Student: The target is an anti-sigma factor antagonist from Pseudonocardiaceae: MVAAPDFLDPPGDLLRIRRELADGAVVLRVAGDVDLSTAGKLSEQLRGARDFVVPPAPVIADLDEVEFLGSAGLMALVQENEACRQRGLTLRIVSSSRLVVRAISVAGLAEVLPVLPTVQAALTMT

The starting design is an 86-residue minibinder: SEVIKPAEVLLELEDENGNEVVIPGIIEEFDDGTAKVSFLPVVKDENGEVSAGMKTVEVEVEELPNLKEIAKKLHEEFKEEVKKKR

The two are predicted to dock like this:
């Protein structure tokens, strides 16, 4: 069993992000609230992951533990998805949560930000 | 007192066909009487391709009651930008 890294700064953090490497892909496990006060942290982590991966390895944003996804979060995801596209890279979004799927769908972003049900699906998709 | 903490909005608009369009946005008010308004318009072009972008404008705080009109204008600007790419 591989020991997963712990959160580095749990006190006061409304958004917690854990980074894992899997077959060249970077998996960002995101927990908590993605809003105006926290979206910058998500953007920084997505950018770092994008700068690390080499095609065809994707960046994977696992939003299963996200409790709130607001406009700032949606903007961060769209902006980084476009940044990946411009560089020939792939961003894949994972959630089995109706909260995340609905937030993306209501904003009309389902075709721009397709949501996969599991990290395993995101790792094996071609 | 300065309002530095931005507000998030989801605006419900109608397109030219009467369909509901939801646009996420952020409003940042400043104590100098101005506001920065950012929206995330999503459009589908003639080929069925969906594009999303970011549009930002600075307005006077007195214009904020007309937020839907501001969003409509920015959405149309983005729609034209998508057309020009083709």
């Amino acid at each position: 069993m591989v020991a997963a890294p712990d959160f580095l700064d749990p006190p006061g953090d409304l958004l917690r992000i854990r980074r894992e490497l899997a077959d060249g892909a970077v998996v960002l496990r995101v927990a908590g609230d993605v809003d105006l006060s926290t979206a910058g942290k998500l953007s920084e982590q997505l950018r770092g992951a994008r700068d690390f991966v080499v095609p065809p390895a994707p960046v994977i944003a696992d939003l299963d533990e996200v409790e709130f996804l607001g406009s700032a979060g949606l903007m961060a995801l769209v902006q980084e998805n476009e940044a990946c596209r411009q560089r020939g890279l792939t961003l894949r979004i994972v959630s089995s949560s109706r909260l995340v799927v609905r937030a993306i769908s209501v904003a009309g972003l389902a075709e721009v930000l397709p949501v996969l049900p599991t990290v395993q699906a995101a790792l094996t998709m071609t | 007192s300065e309002v530095i903490k931005p507000a998030e909005v989801l605006l419900e608009l109608e397109d030219e066909n009467g369909n509901e369009v939801v646009i996420p946005g952020i409003i940042e008010e400043f104590d100098d009487g101005t506001a920065k308004v950012s929206f995330l318009p999503v459009v589908k072009d003639e080929n069925g391709e969906v594009s999303a972008g970011m549009k930002t404008v600075e307005v006077e705080v007195e214009e904020l009651p007309n937020l839907k009109e501001i969003a409509k204008k920015l959405h149309e600007e983005f729609k034209e930008e998508v057309k020009k790419k083709r």

Where do they meet?

Tutor: The target offers helix residues S71, A72, L74, M75, V78, Q79, V106 and A107, and loop residues D35, L36, F68, G70, G108, L109, E111 and V112. The binder faces this largely hydrophobic patch with strands and loops. Every structure and binding outcome here is a computational prediction, not a measurement.

Student: Binder P6 rests on target L36, and P24 on target S71, L74 and A107. Would P6W+P24M help or hurt?

Tutor: Hurt badly, by prediction. No reliable pose emerges. Compact, rigid prolines may suit these spots, though either edit could be responsible.

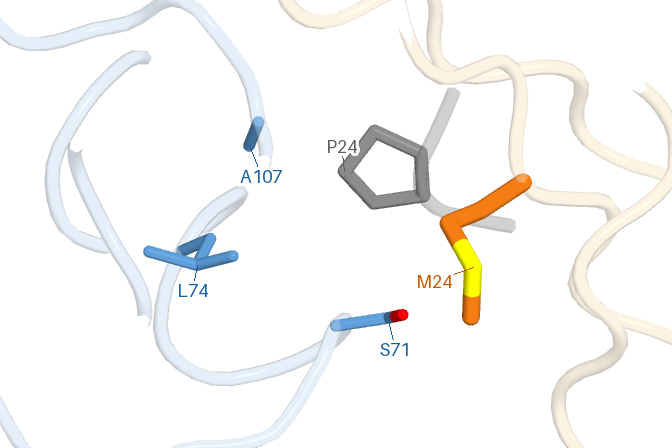
P24M overlaid on the earlier pose near target S71, L74 and A107, with the old side chain gray, the new orange and target residues blue. Dashes in these pictures mark polar contacts in a single prediction; the text counts only contacts that most of the models share.

Student: Binder V42 lies against target L109. Is V42L predicted to bind better?

Tutor: No, predicted far worse. Leucine adds target G108, but binder V22 loses target V106 and P24 loses target L74. The longer side chain may push neighboring contacts apart.

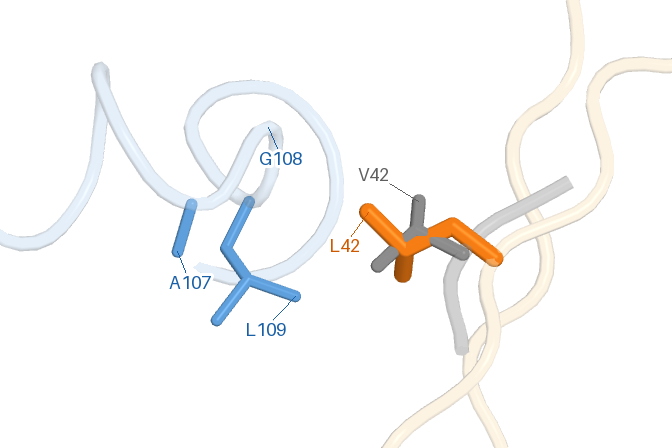
V42L beside target A107, G108 and L109.

Student: Binder S38 grazes target M75, and K44 grazes target E111. Claim: S38K+K44R binds better. Agree?

Tutor: Agree, it is predicted better and becomes the working design. K38 packs against M75, probably through its hydrocarbon stem, and R44 forms a salt bridge with E111. Either or both could supply the gain.

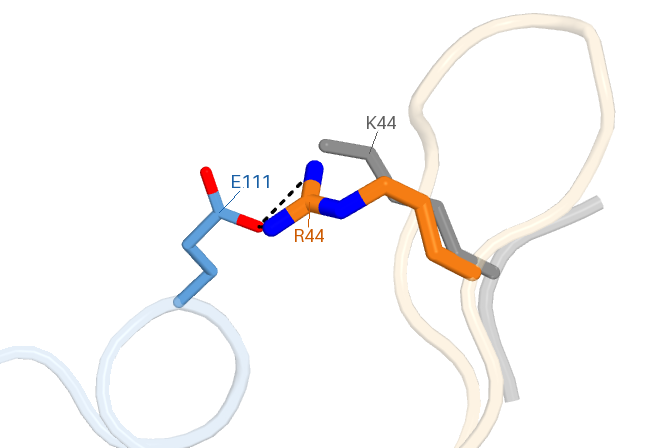
K44R beside target E111.

Student: Binder V9 hydrogen-bonds through its backbone to target S71, while I26 covers target L36, A72 and M75. What is your estimate for V9E+I26D?

Tutor: Binding weakens greatly, by this estimate. The pose changes: E9 has no lasting contact, and D26 pairs with target R98. A carboxylate probably cannot replace isoleucine in that greasy spot, though V9E may contribute.

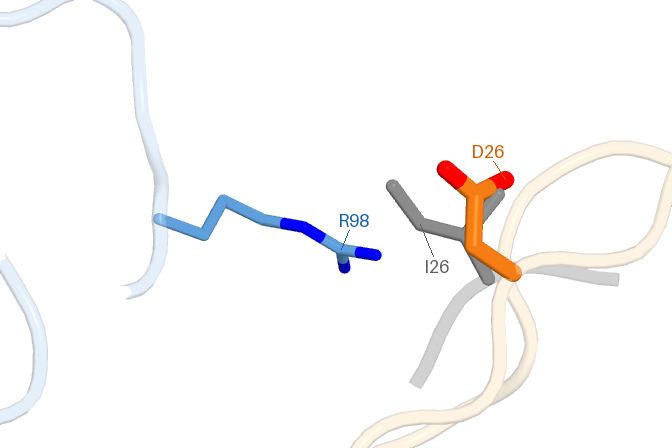
I26D near target R98, with the old binder overlaid on the new pose.

Student: Binder E8 touches target D35, L36, G70 and S71, and hydrogen-bonds to the backbone of L36, S71 and A72. Would E8L help or hurt?

Tutor: Hurt severely, with no dependable pose predicted. Leucine's side chain cannot accept hydrogen bonds, so the glutamate appears to be an anchor.

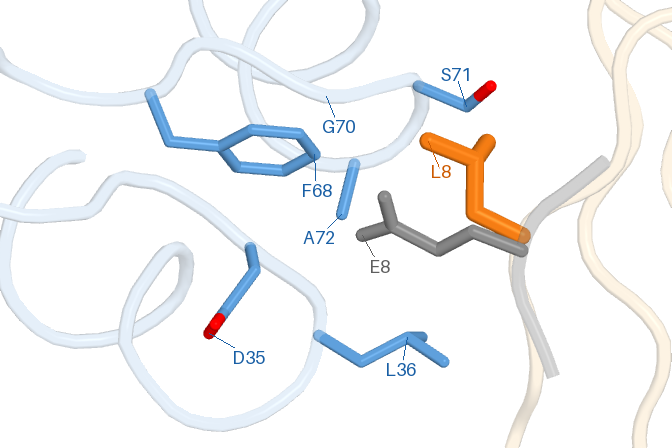
E8L overlaid on the earlier pose near target D35, L36, F68, G70, S71 and A72.

Student: Binder K38 and M54 both lean on target M75. Is K38Q+M54W predicted to be the better mutant?

Tutor: No, predicted much worse. Both new residues only brush M75, W54 also grazes target Q79, and binder E8 loses its bond to target A72. Glutamine may be too polar, or tryptophan too bulky.

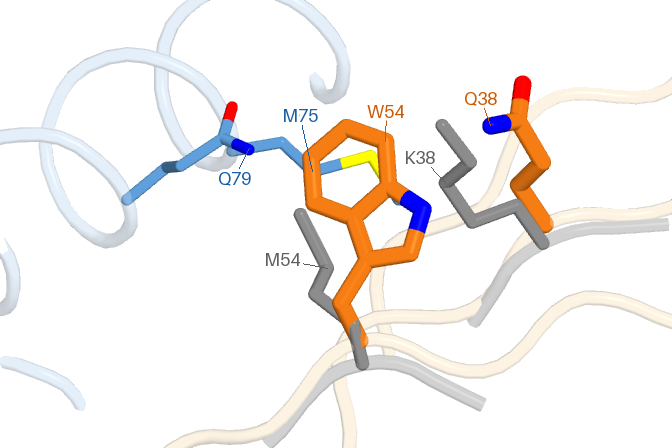
M54W and K38Q beside target M75 and Q79.

Student: Binder A7 lightly touches target L36, and F39 lightly touches target M75. Claim: A7E+F39K binds better.

Tutor: Disagree; it is predicted far worse, with no trustworthy pose. Such faint contacts do not explain that. The new charges might disturb the binder's own strands.

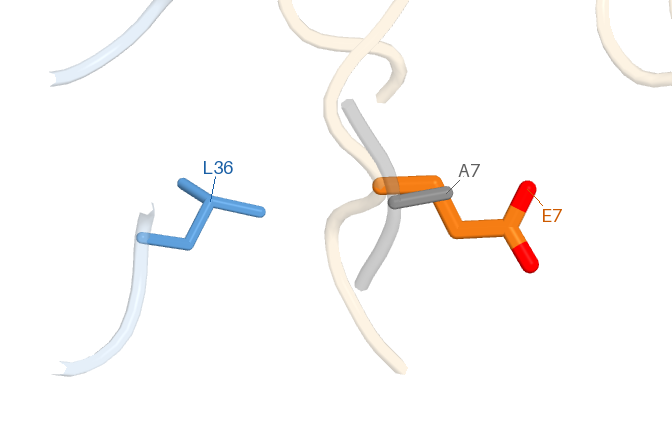
A7E beside target L36.

Student: Binder L40 nestles against target L74, M75 and V78, and M54 against M75. Does L40F+M54Q strengthen, weaken or preserve binding?

Tutor: It weakens it sharply, by this estimate, leaving no convincing pose. The ring may crowd the target helix, or glutamine may give up useful hydrophobic packing.

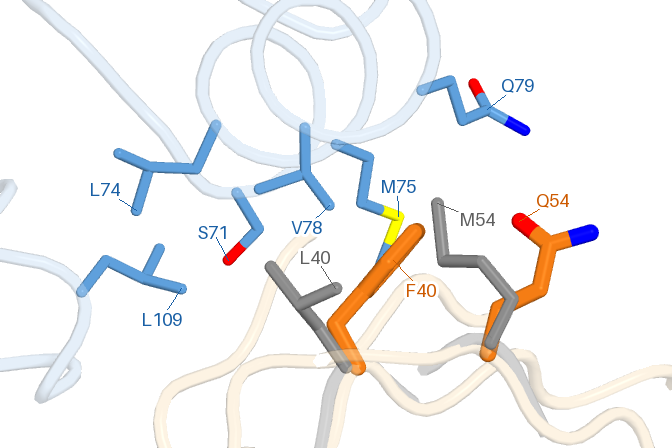
L40F and M54Q overlaid on the earlier pose near target S71, L74, M75, V78, Q79 and L109.

Student: Binder K38 contacts target M75, while A52 just reaches target V78 and L109. Would K38I+A52I help or hurt?

Tutor: Hurt considerably, in the prediction. I38 keeps M75, and I52 packs against target V78, L109 and V112. But binder E8 loses its bond to target A72, L40 loses target L74, and V50 loses target E111. Added bulk may wedge the surfaces apart.

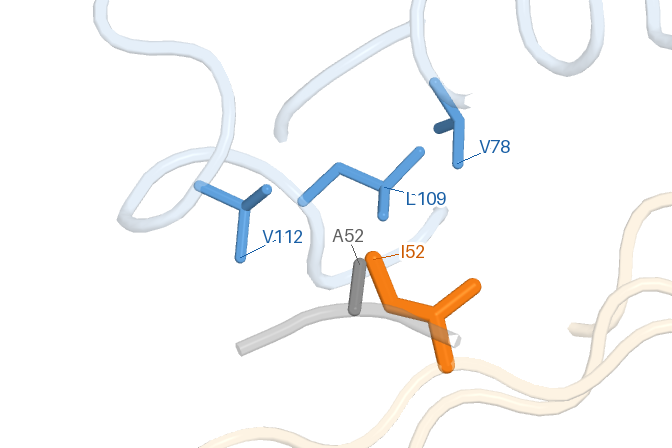
A52I beside target V78, L109 and V112.

Student: Binder V42 sits on target L109, and V50 on target E111 and V112. Is V42L+V50T predicted better?

Tutor: No, predicted far worse. T50 hydrogen-bonds to E111 and keeps V112, L42 adds target G108, and binder L40 trades target L74 for L109. V42L also fared badly alone, so it may account for the drop.

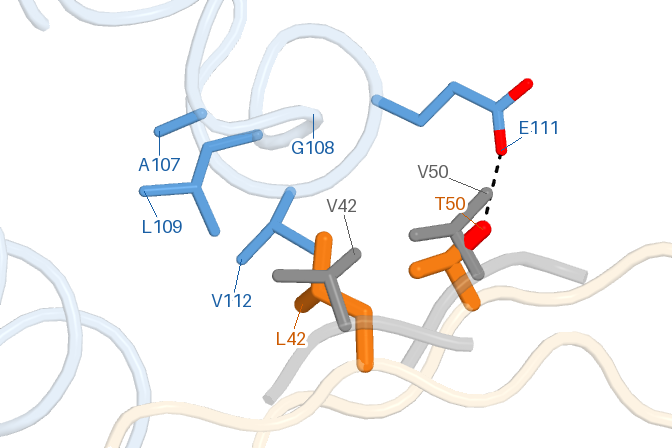
V42L and V50T beside target A107, G108, L109, E111 and V112.

Student: Binder G25 makes a backbone hydrogen bond to target S71, and V50 touches target E111 and V112. Claim: G25H+V50T binds better.

Tutor: Disagree; it is predicted much worse, and the pose is unresolved. Histidine may not fit so close to the target, but threonine's role remains untested alone.

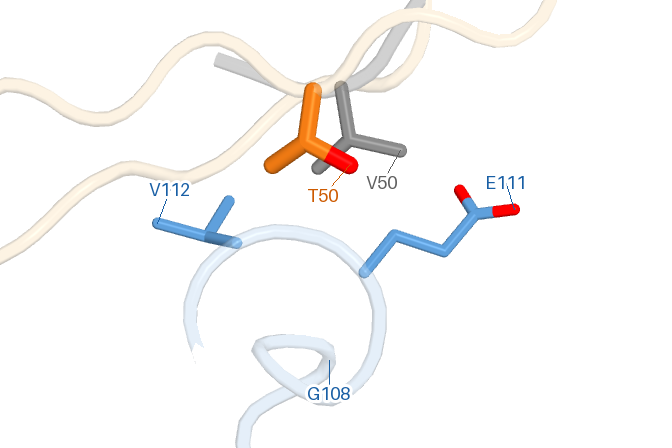
V50T overlaid on the earlier pose near target G108, E111 and V112.

Student: What is your estimate for G25A, at that same backbone contact with target S71?

Tutor: It strengthens binding, by this estimate, and joins the working design. The hydrogen bond stays, while binder E8 loses packing on S71 and nears the like-charged target D35. Those contacts do not explain the gain; alanine may steady the strand, being less flexible than glycine.

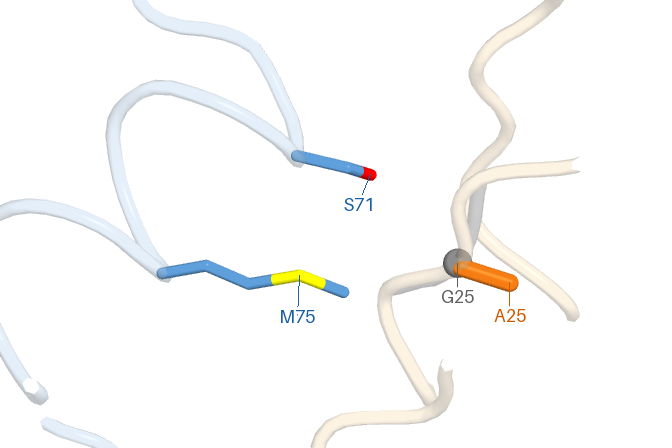
G25A beside target S71 and M75.

Student: Binder A25 now holds that bond to target S71. Would A25M help or hurt?

Tutor: Hurt, the prediction says. The bond survives, so the cause is unclear, but there may be room for only a small side chain.

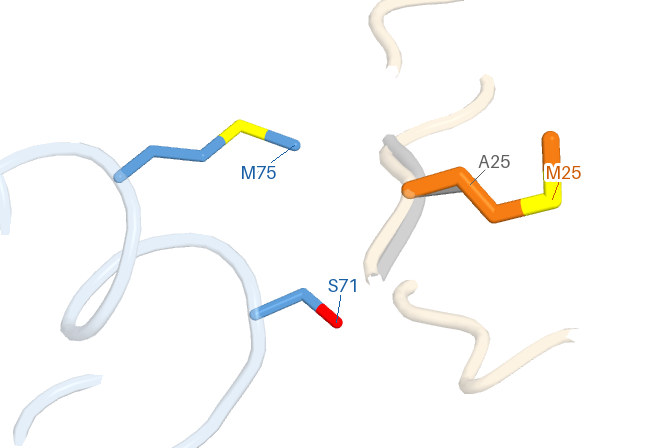
A25M beside target S71 and M75.

Student: Binder A7 skims target L36, and L40 meets target L74, M75 and V78. Is A7T+L40R predicted better?

Tutor: No, predicted far worse, without a credible pose. Burying arginine's charge against that hydrophobic helix is the likelier cost, though A7T is not cleared.

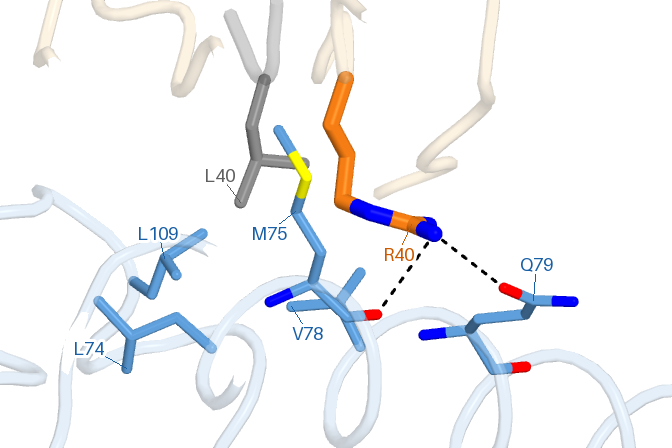
L40R beside target L74, M75, V78, Q79 and L109.

Student: Binder K5 has no stable target contact, while M54 rests on target M75 and Q79. Claim: K5E+M54P binds better.

Tutor: Disagree; it is predicted worse. E5 also stays clear of the target, and P54 loses M75 and only grazes Q79. Proline probably lacks the reach.

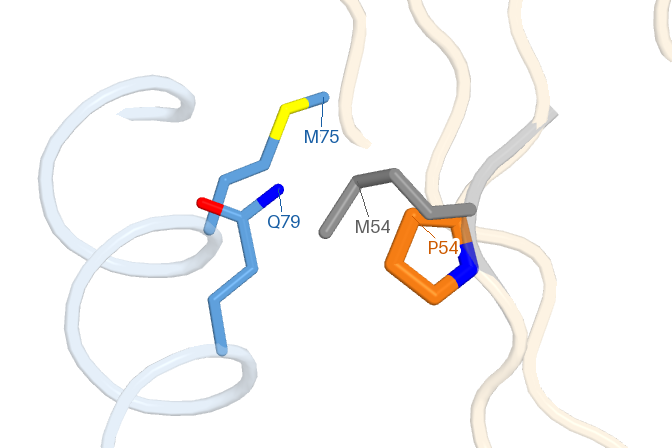
M54P beside target M75 and Q79.

Student: The binder's own L74, in its helix, makes no lasting contact with the target. What is your estimate for L74E?

Tutor: It preserves binding, by this estimate, and is not carried forward. Glutamate makes no steady contact either, which probably explains the indifference.

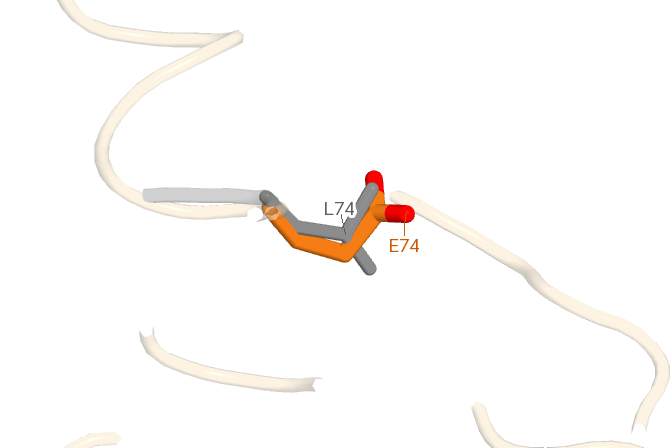
Binder edit L74E, with no target residue close enough to draw.

Student: Binder P24 lies against target S71, L74 and A107, and R44 forms a salt bridge with target E111. Would P24L+R44K help or hurt?

Tutor: Hurt greatly, with no reliable pose predicted. Earlier designs did dock with K44, so suspicion falls on losing the proline, although neither edit is isolated.

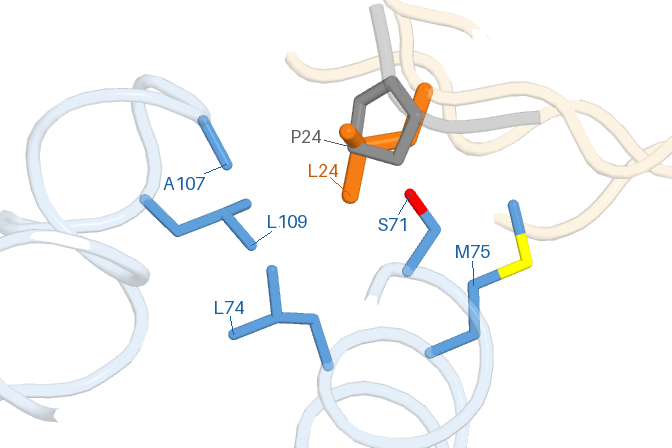
P24L beside target S71, L74, M75, A107 and L109.

Student: Binder P6 now only brushes target L36, and M54 touches target M75 and Q79. Is P6A+M54F predicted better?

Tutor: Yes, predicted better, and it becomes the working design. A6 still just brushes L36, while F54 keeps M75 and Q79 and adds target V78. The ring plausibly covers the helix more fully, though P6A may share the credit.

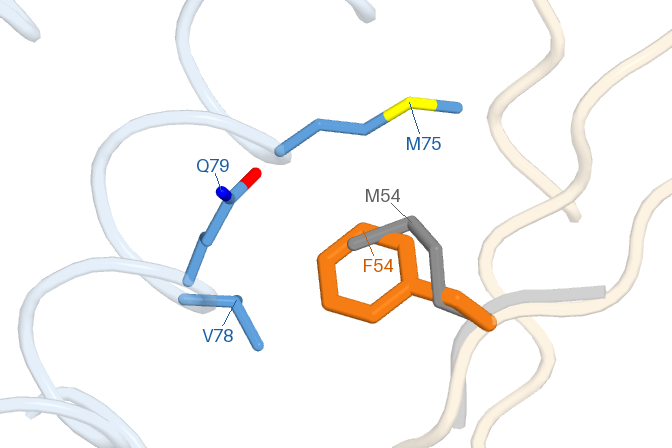
M54F beside target M75, V78 and Q79.

Student: Which design is best overall?

Tutor: The one carrying P6A+G25A+S38K+K44R+M54F, which has a confident modelled interface and is predicted to bind far better than the start: SEVIKAAEVLLELEDENGNEVVIPAIIEEFDDGTAKVKFLPVVRDENGEVSAGFKTVEVEVEELPNLKEIAKKLHEEFKEEVKKKR

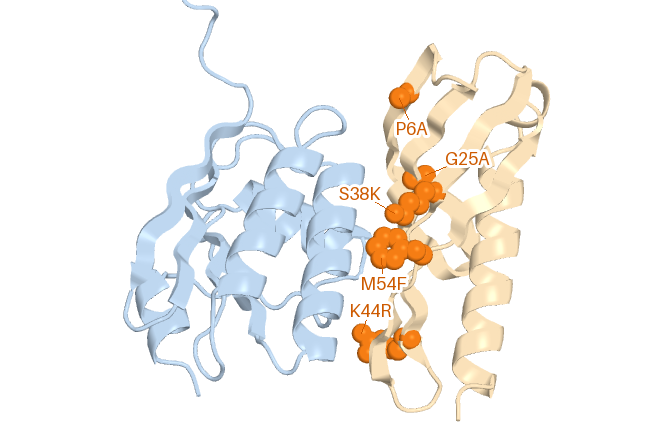
The final complex, with the target pale blue, the binder pale orange and side chains that differ from the start as orange spheres.

Student: So what does this target want from a binder?

Tutor: The predictions favor a polar anchor beside closely fitted hydrophobic packing. Binder E8 bonds to the target backbone at L36, S71 and A72, while the backbones of binder V9 and A25 engage target S71, with alanine preferred at 25. Binder I26, L40 and F54, along with the stem of K38, surround target M75. Compact binder residues V22, P24, V42 and V50 line the target stretch from V106 to V112, and R44 supplies a positive partner for target E111.

They disfavor a hydrophobic replacement for E8 and extra bulk at binder 42 or beyond alanine at 25. Less certainly, because the edits came in pairs, they argue against charges at 26 or 40, larger residues at 24, 40 or 52, and proline, glutamine or tryptophan at 54. Above all, avoid buying a new contact at the cost of those already in place.